The target is the reactive intermediate/imine deaminase from Actinomycetes, with this sequence: MSDVVRTQFADGRTRPYSASAAAGGTIFLCGQVPTRADGTTPADIAGQVRQAFDNLEAVLAEAGSTLSHLLKLTVYLADLDEFDAYNAAYLARLEGHPLPPRTTVQVAGFRGDKRIEIDAVAASTT

The starting binder was a nanobody, numbered sequentially along its chain: EVQLVESGGGTVQPGGSLRLSCEVSGTYRGILLMGWDRQAPGKQRELVATIIGGVSIIYADSVKGRFAISRDKDKNTVYLEMNNLKPEDTAVYYCDVFYIGDPDDIVRSSWGQGTQVTVSS

In silico complex, binder last:
């Protein structure tokens, strides 16, 4: 039976899902949305990309990993017409890191004013 | 490591045109994005135009329809054709690149030293 280690959210709120779950050195993270600590969301896709990755990085750190240890990214966009702006912000945000395997698709929608959500799998650094 | 060589700046009258160029050389696994930023005196640096993967293009709203970015298919050279220039286009224009490092595969960026564009009557 493999041991599963879970992390919870830093804000202390109980949610019907964990922030991450890991087994065998592989970490699965909950979807990362571009919500700031004050509950607001950046207005444009480039700002939302930066914020979603900042949030991803924070959850990775709590789980014992980094942006350099991503094994897979799945990116959901509200609108593929924003792909080029998303892609430019993504490349800029990953400066200093290797590029992980990535899938990007458009979804039917998000709640509120979100334009992006990031689903990630990472390797433990320990 | 990469080097950027910019050229094509100068002084023109309002309504005039300039073509900037930037050649990327050095050691890298691949170029992810090339583009141009500018900084006017007392202003923050702003994106002007970016080409991603050689085909995807982003322009700042203030230059759409007047500026055109392009890349030489056989070389890592990016061009910025600037038409109908206005006094507010006066700035130092910087070539930039994001690339995949060799051999470490790390995303890196580099900036040119800049070329002055002056639009005055």
């Amino acid at each position: 039976m493999s041991d599963v280690v879970r992390t919870q959210f830093a804000d202390g709120r109980t949610r019907p899902y964990s922030a991450s779950a890991a087994a065998g050195g592989t970490i699965f993270l909950c979807g990362q949305v571009p919500t700031r600590a004050d509950g607001t969301t950046p207005a444009d896709i480039a700002g939302q990309v930066r914020q979603a990755f900042d949030n991803l990085e924070a959850v990775l750190a709590e789980a014992g990993s980094t942006l350099s240890h991503l094994l897979k990214l799945t990116v959901y966009l509200a609108d593929l017409d924003e792909f080029d702006a998303y892609n430019a912000a993504y490349l800029a945000r990953l400066e200093g890191h290797p590029l992980p395997p990535r899938t990007t698709v458009q979804v039917a929608g998000f709640r509120g004013d979100k334009r992006i959500e990031i689903d990630a799998v990472a390797a433990s650094t320990t | 490591e990469v080097q950027l060589v910019e050229s094509g700046g100068g002084t023109v009258q309002p309504g005039g045109s300039l073509r900037l160029s930037c050649e990327v050389s050095g050691t890298y696994r691949g170029i992810l994005l090339m583009g141009w930023d500018r900084q006017a005196p007392g202003k923050q640096r702003e994106l002007v135009a970016t080409i991603i993967g050689g085909v995807s293009i982003i322009y700042a709203d203030s230059v759409k329809g007047r500026f055109a970015i392009s890349r030489d298919k056989d070389k890592n050279t990016v061009y910025l054709e600037m038409n109908n220039l206005k006094p507010e286009d006066t700035a130092v224009y910087y070539c930039d690149v994001f690339y995949i490092g060799d051999p470490d595969d790390i995303v890196r960026s580099s900036w040119g030293q800049g070329t002055q564009v002056t639009v005055s009557s």

All structures and outcomes here were computed, and none was measured.

The first candidate carried L32->S in CDR1 and I106->F, V107->T and S109->N in CDR3. Binder L32 had rested against target L91 and L99, I106 against target G96, H97 and P98, and S109 had hydrogen-bonded to target E95. V107 had nestled among target L94, E95 and L99, its backbone hydrogen-bonded to that of G96 and H97. The candidate ranked far worse and could not be placed reliably on the target. Putting polar side chains beside the target's leucines was a plausible cause.

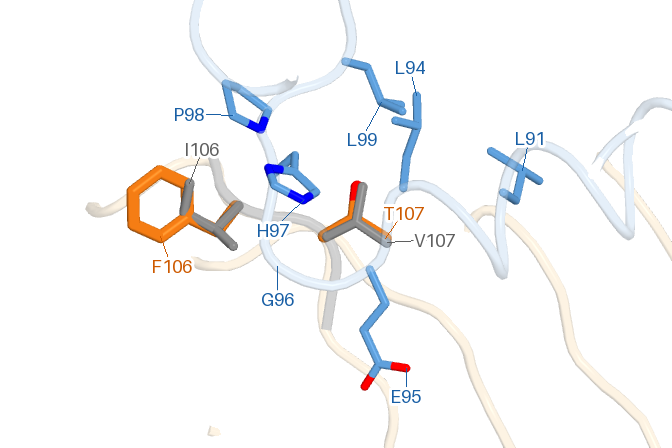
V107->T and I106->F are overlaid on the earlier pose near target L94 to L99, with old side chains gray, new ones orange and target residues blue. These views use one predicted model apiece and draw its polar contacts as dashes; the text follows the consensus of the predictions, so the two can differ.

The next candidate combined I57->W in CDR2 with I106->F and S109->H. I57 had only grazed target D84, while I106 had lain along target G96 to P98 and S109 had bonded to E95. It ranked worse, with an uncertain binding mode. The rigid ring of F106, shared with the first candidate, may have suited the target loop poorly.

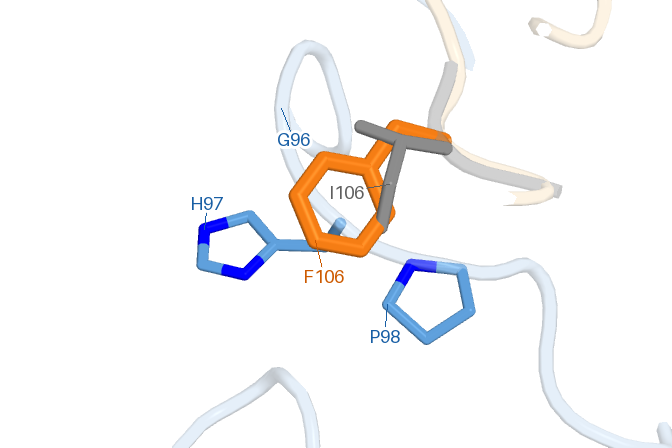
I106->F is shown beside target G96, H97 and P98.

L32->V, I52->N and S109->K came next, altering contacts with the target's L91 and L99, its helical A88, and its E95, respectively. Binding was predicted to weaken greatly, and no dependable pose emerged. A shorter side chain at 32 and an amide at 52 may have left nonpolar target surface poorly covered.

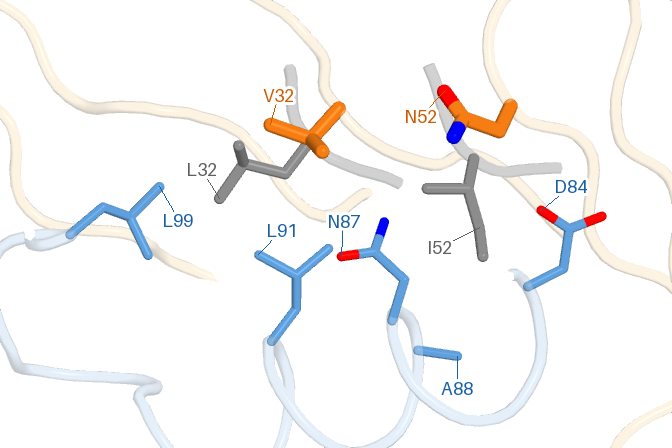
I52->N and L32->V appear with target D84, N87, A88, L91 and L99.

Another candidate joined S56->G in CDR2 to F98->Y, I100->L and D105->N in CDR3. S56 had hydrogen-bonded to target D84, F98 had covered target L91, A92 and E95, I100 had met target L99, and D105 had skirted target H97 to L99. This set ranked better and became the working design. Binder Y98 kept A92 and E95, binder L33 picked up L91, and L100 still met L99. G56 gave up the hydrogen bond, and N105 stayed peripheral. Subtle repacking, or removal of a negative charge near an acidic target surface, could have helped, but no mutation could be credited alone.

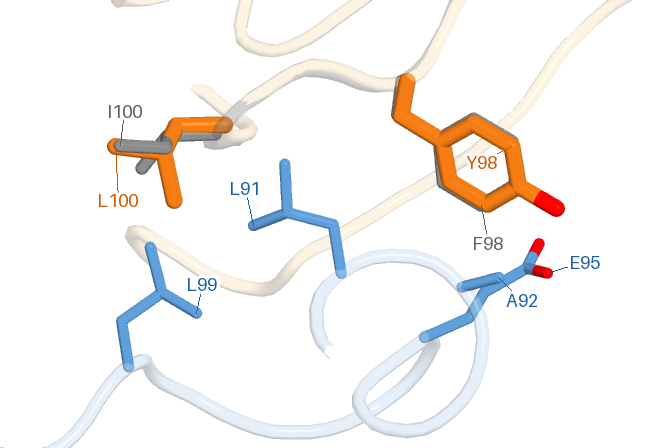
F98->Y and I100->L are drawn with target L91, A92, E95 and L99.

V107->G and R108->E were then applied to the working design. V107 had sat among target L94, E95 and L99, whereas R108 had merely brushed E95. The pair ranked far worse, leaving the complex ill-defined. Glycine probably emptied a hydrophobic contact and loosened the bonded backbone, while glutamate brought a like charge near E95.

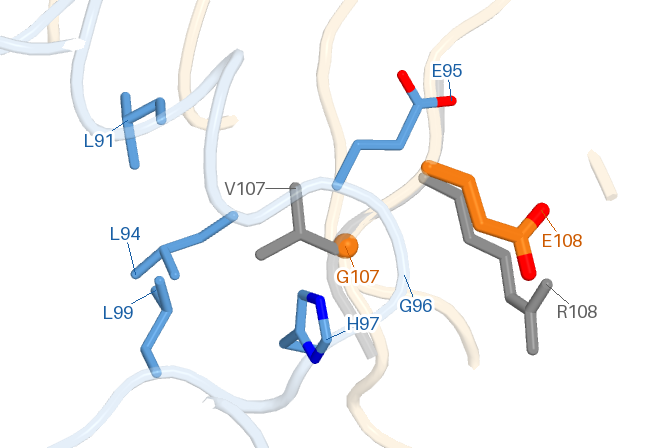
V107->G and R108->E are superimposed on the earlier pose near target L94, E95 and L99.

G56->V, Y98->E and R108->V followed. G56 and R108 had made marginal contact with target D84 and E95, respectively, and Y98 had lain over target A92 and E95. A large loss of binding was predicted, with no trustworthy pose. Exchanging an aromatic ring for a carboxylate beside E95 seemed the likeliest liability.

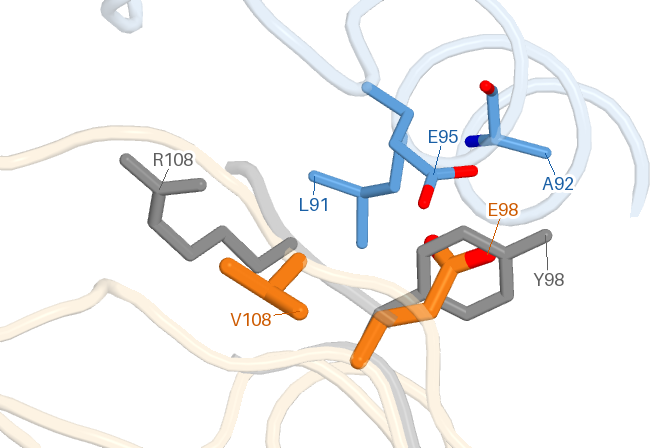
Y98->E and R108->V are set on the earlier pose beside target L91, A92 and E95.

The following candidate comprised I52->T, L100->G and R108->K. In the working design, I52 spanned target D84, N87 and A88, L100 touched target L99, and R108 lay at the fringe of E95. The result ranked far worse and lacked a settled orientation. Lysine preserved the charge, so suspicion fell on the loss of hydrophobic surface at 52 and 100.

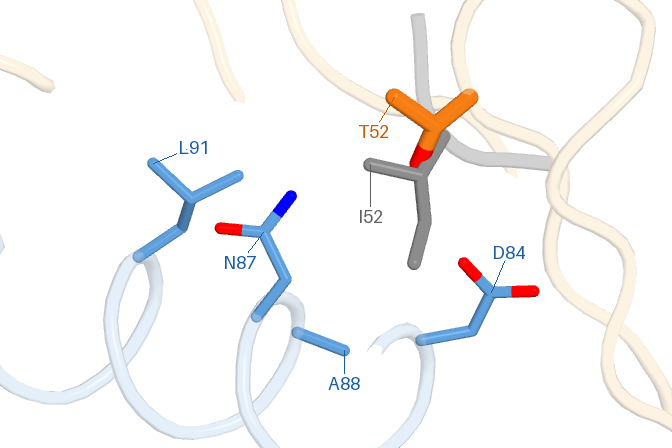
I52->T is overlaid on the earlier pose with target D84, N87, A88 and L91.

L33->M, Y98->V, L100->I and S109->Y were tried together. L33 had contacted target A88 and L91, Y98 target A92 and E95, and L100 target L99, while S109 had bonded to E95. The combination ranked worse. M33 retained only A88, V98 scarcely reached L91, I100 kept L99, and Y109 leaned on E95 without hydrogen bonding. Valine was probably too short to cover the helix as the ring had.

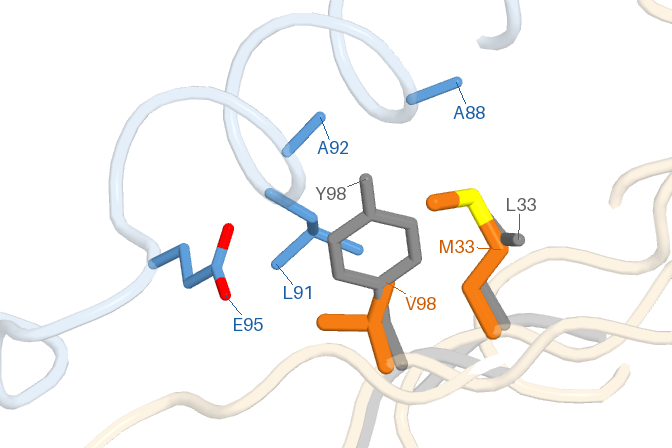
Y98->V and L33->M are shown against target A88, L91, A92 and E95.

Next, I52->V shortened the side chain facing target D84, N87 and A88, and Y99->F changed a CDR3 residue with no persistent target contact. These mutations were predicted to weaken binding sharply, and the pose was unreliable. The contacts did not explain so large an effect, although the hydroxyl of binder Y99 might have supported the nanobody's own loop.

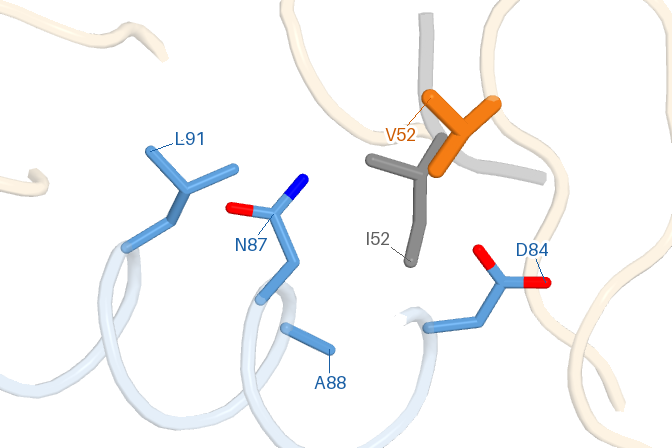
I52->V is placed on the earlier pose near target D84, N87, A88 and L91.

I31->L, G101->P and S109->R made up the next candidate. Of the old residues, only S109 had engaged the target consistently, through hydrogen bonds to E95. The ranking was essentially unchanged, and the working design was kept. L31 and P101 stayed clear of the target, and R109 rested against E95 without those bonds, suggesting that they were replaceable.

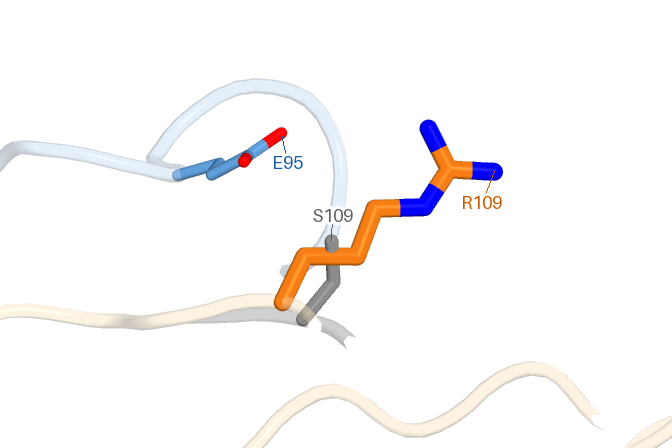
S109->R is drawn beside target E95.

L32->W, L33->W, I52->H and V107->Y then introduced aromatic rings. The old residues at 32, 33 and 52 had covered the target helix from D84 to L91, with L32 also reaching target L99, and V107 had fitted against the adjoining loop. The candidate ranked far worse, with no credible docked arrangement. So much added bulk probably crowded a closely fitting surface.

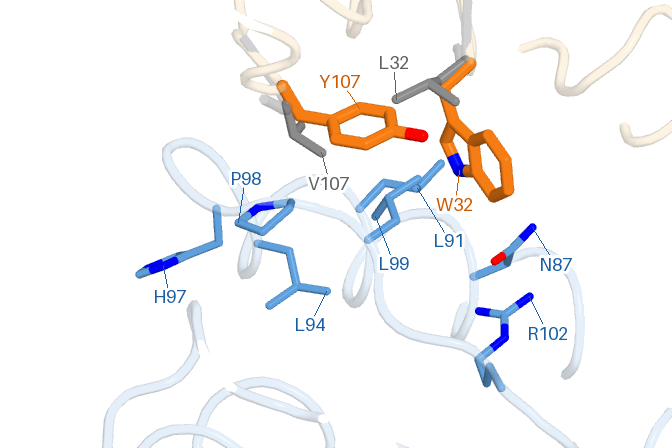
V107->Y and L32->W are superimposed on the earlier pose near target L91, L94, H97 and L99.

I52->V returned, now with S109->H, at the positions facing target D84, N87 and A88 and bonding to target E95. This pairing was predicted to strengthen binding and became the working design. V52 kept N87 and A88, H109 lay against E95 without hydrogen bonds, and binder L33 lost L91. Both mutations had appeared in poorer candidates, so their effects apparently depended on their partners. In particular, Y99->F now looked the likelier cause of the earlier drop with V52.

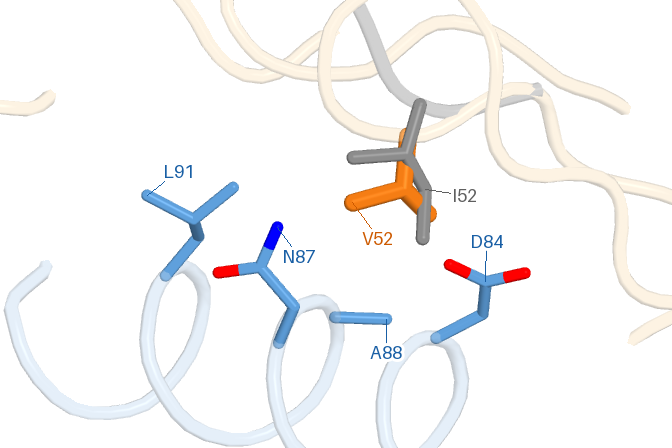
I52->V appears with target D84, N87, A88 and L91.

L32->F and V107->I enlarged two residues that had shared target L99, with L32 also touching target L91 and V107 touching target L94 and E95. The enlarged version ranked worse. Both kept their contacts, binder I107, L33 and Y98 gained L91, and binder N105 formed a backbone hydrogen bond with L99. However, binder V52 lost A88 and I106 lost P98. The extra volume may have shifted the nanobody, trading contacts without improving the fit.

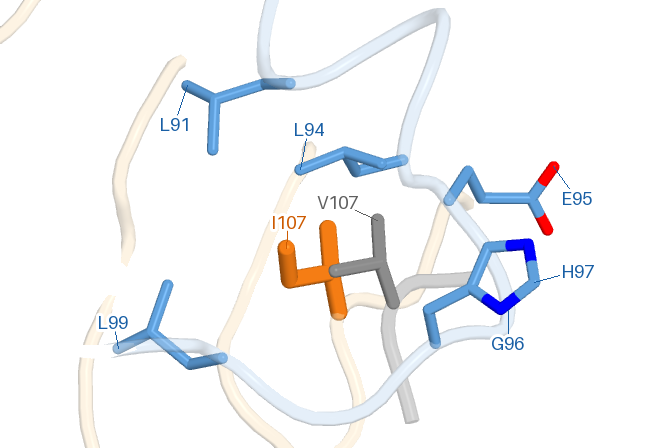
V107->I is shown among target L91, L94, E95, G96, H97 and L99.

V107->E and H109->R next replaced the valine among target L94, E95 and L99 and the histidine against E95. Predicted binding became far weaker, and the placement was doubtful. Arginine at 109 had been tolerated before, which pointed to the cost of burying a carboxylate beside leucines and another glutamate.

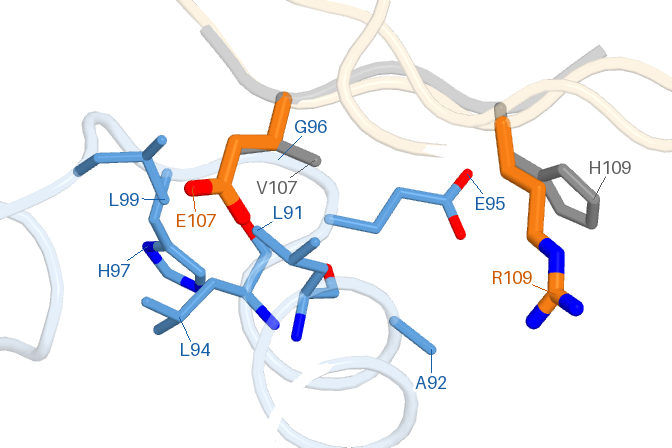
V107->E and H109->R are overlaid on the earlier pose near target L94, E95 and L99.

A further candidate carried L32->E, I57->K, Y98->W and H109->R. L32 had bridged target L91 and L99, I57 had grazed target D84, Y98 had covered target A92 and E95, and H109 had met E95. It ranked worse. E32 lost L99, W98 lost E95, and binder I106 lost P98, although binder L33 regained L91. K57 remained marginal, and R109 kept E95. A charge at 32 and an oversized ring at 98 may both have impaired packing.

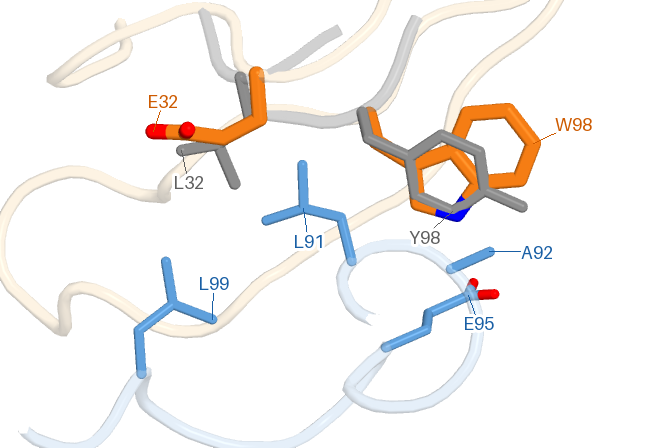
Y98->W and L32->E are drawn with target L91, A92, E95 and L99.

V55->S and I58->V in CDR2 were combined with I106->R. V55 had made no lasting target contact, I58 had touched target D84, and I106 had lain along target G96 to P98. The candidate ranked better and became the working design. R106 preserved those loop contacts and added hydrogen bonds to target S68 and the G96 backbone. V58 met both D84 and A85, while S55 stayed out of contact. Arginine plausibly helped because its long stem could follow the loop while its tip donated hydrogen bonds, though it was never tested alone.

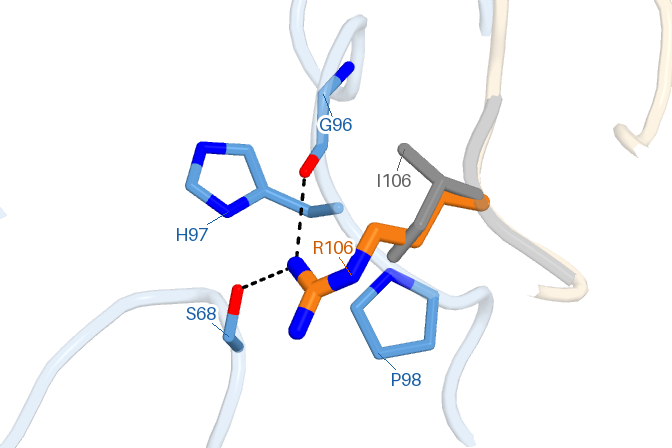
I106->R is shown with target S68, G96, H97 and P98.

That candidate was the best overall, ranking far better than the start, with a confidently predicted interface. It carried I52->V, V55->S, S56->G, I58->V, F98->Y, I100->L, D105->N, I106->R and S109->H, giving this sequence: EVQLVESGGGTVQPGGSLRLSCEVSGTYRGILLMGWDRQAPGKQRELVATIVGGSGIVYADSVKGRFAISRDKDKNTVYLEMNNLKPEDTAVYYCDVYYLGDPDNRVRHSWGQGTQVTVSS

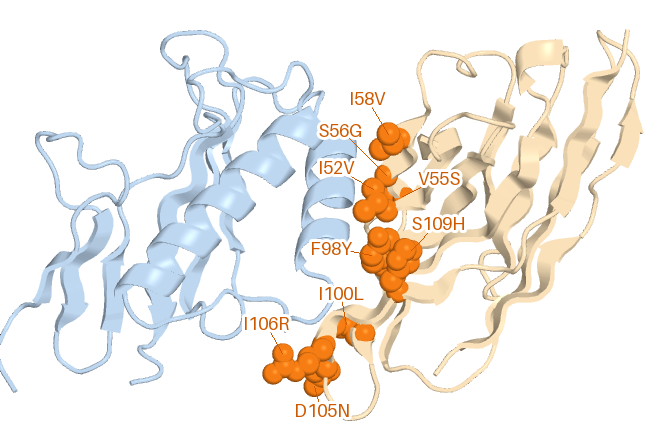
The final complex has the target in pale blue, the binder in pale orange and the side chains changed from the start as orange spheres.

For this target, the predictions favored moderately sized aliphatic side chains on the helix from D84 to L94 and on the following loop. Binder L32 and L100 covered target L99, with L32 also on L91, and binder L33, V52 and V58 lined the helix between D84 and A88. Binder V107 combined a snug nonpolar fit with backbone hydrogen bonds to target G96 and H97. Around these, the favored choices were tyrosine at 98 over target A92 and E95, arginine at 106 reaching target S68 and G96, and histidine at 109, a more permissive position, against E95.

The predictions disfavored candidates with acidic residues at binder 32, 98 or 107, glycine at 100 or 107, polar residues at 52, or extra bulk at 32 and 107. They also cautioned against changing binder Y99. Because every mutation came with others, these preferences remained inferences from combinations.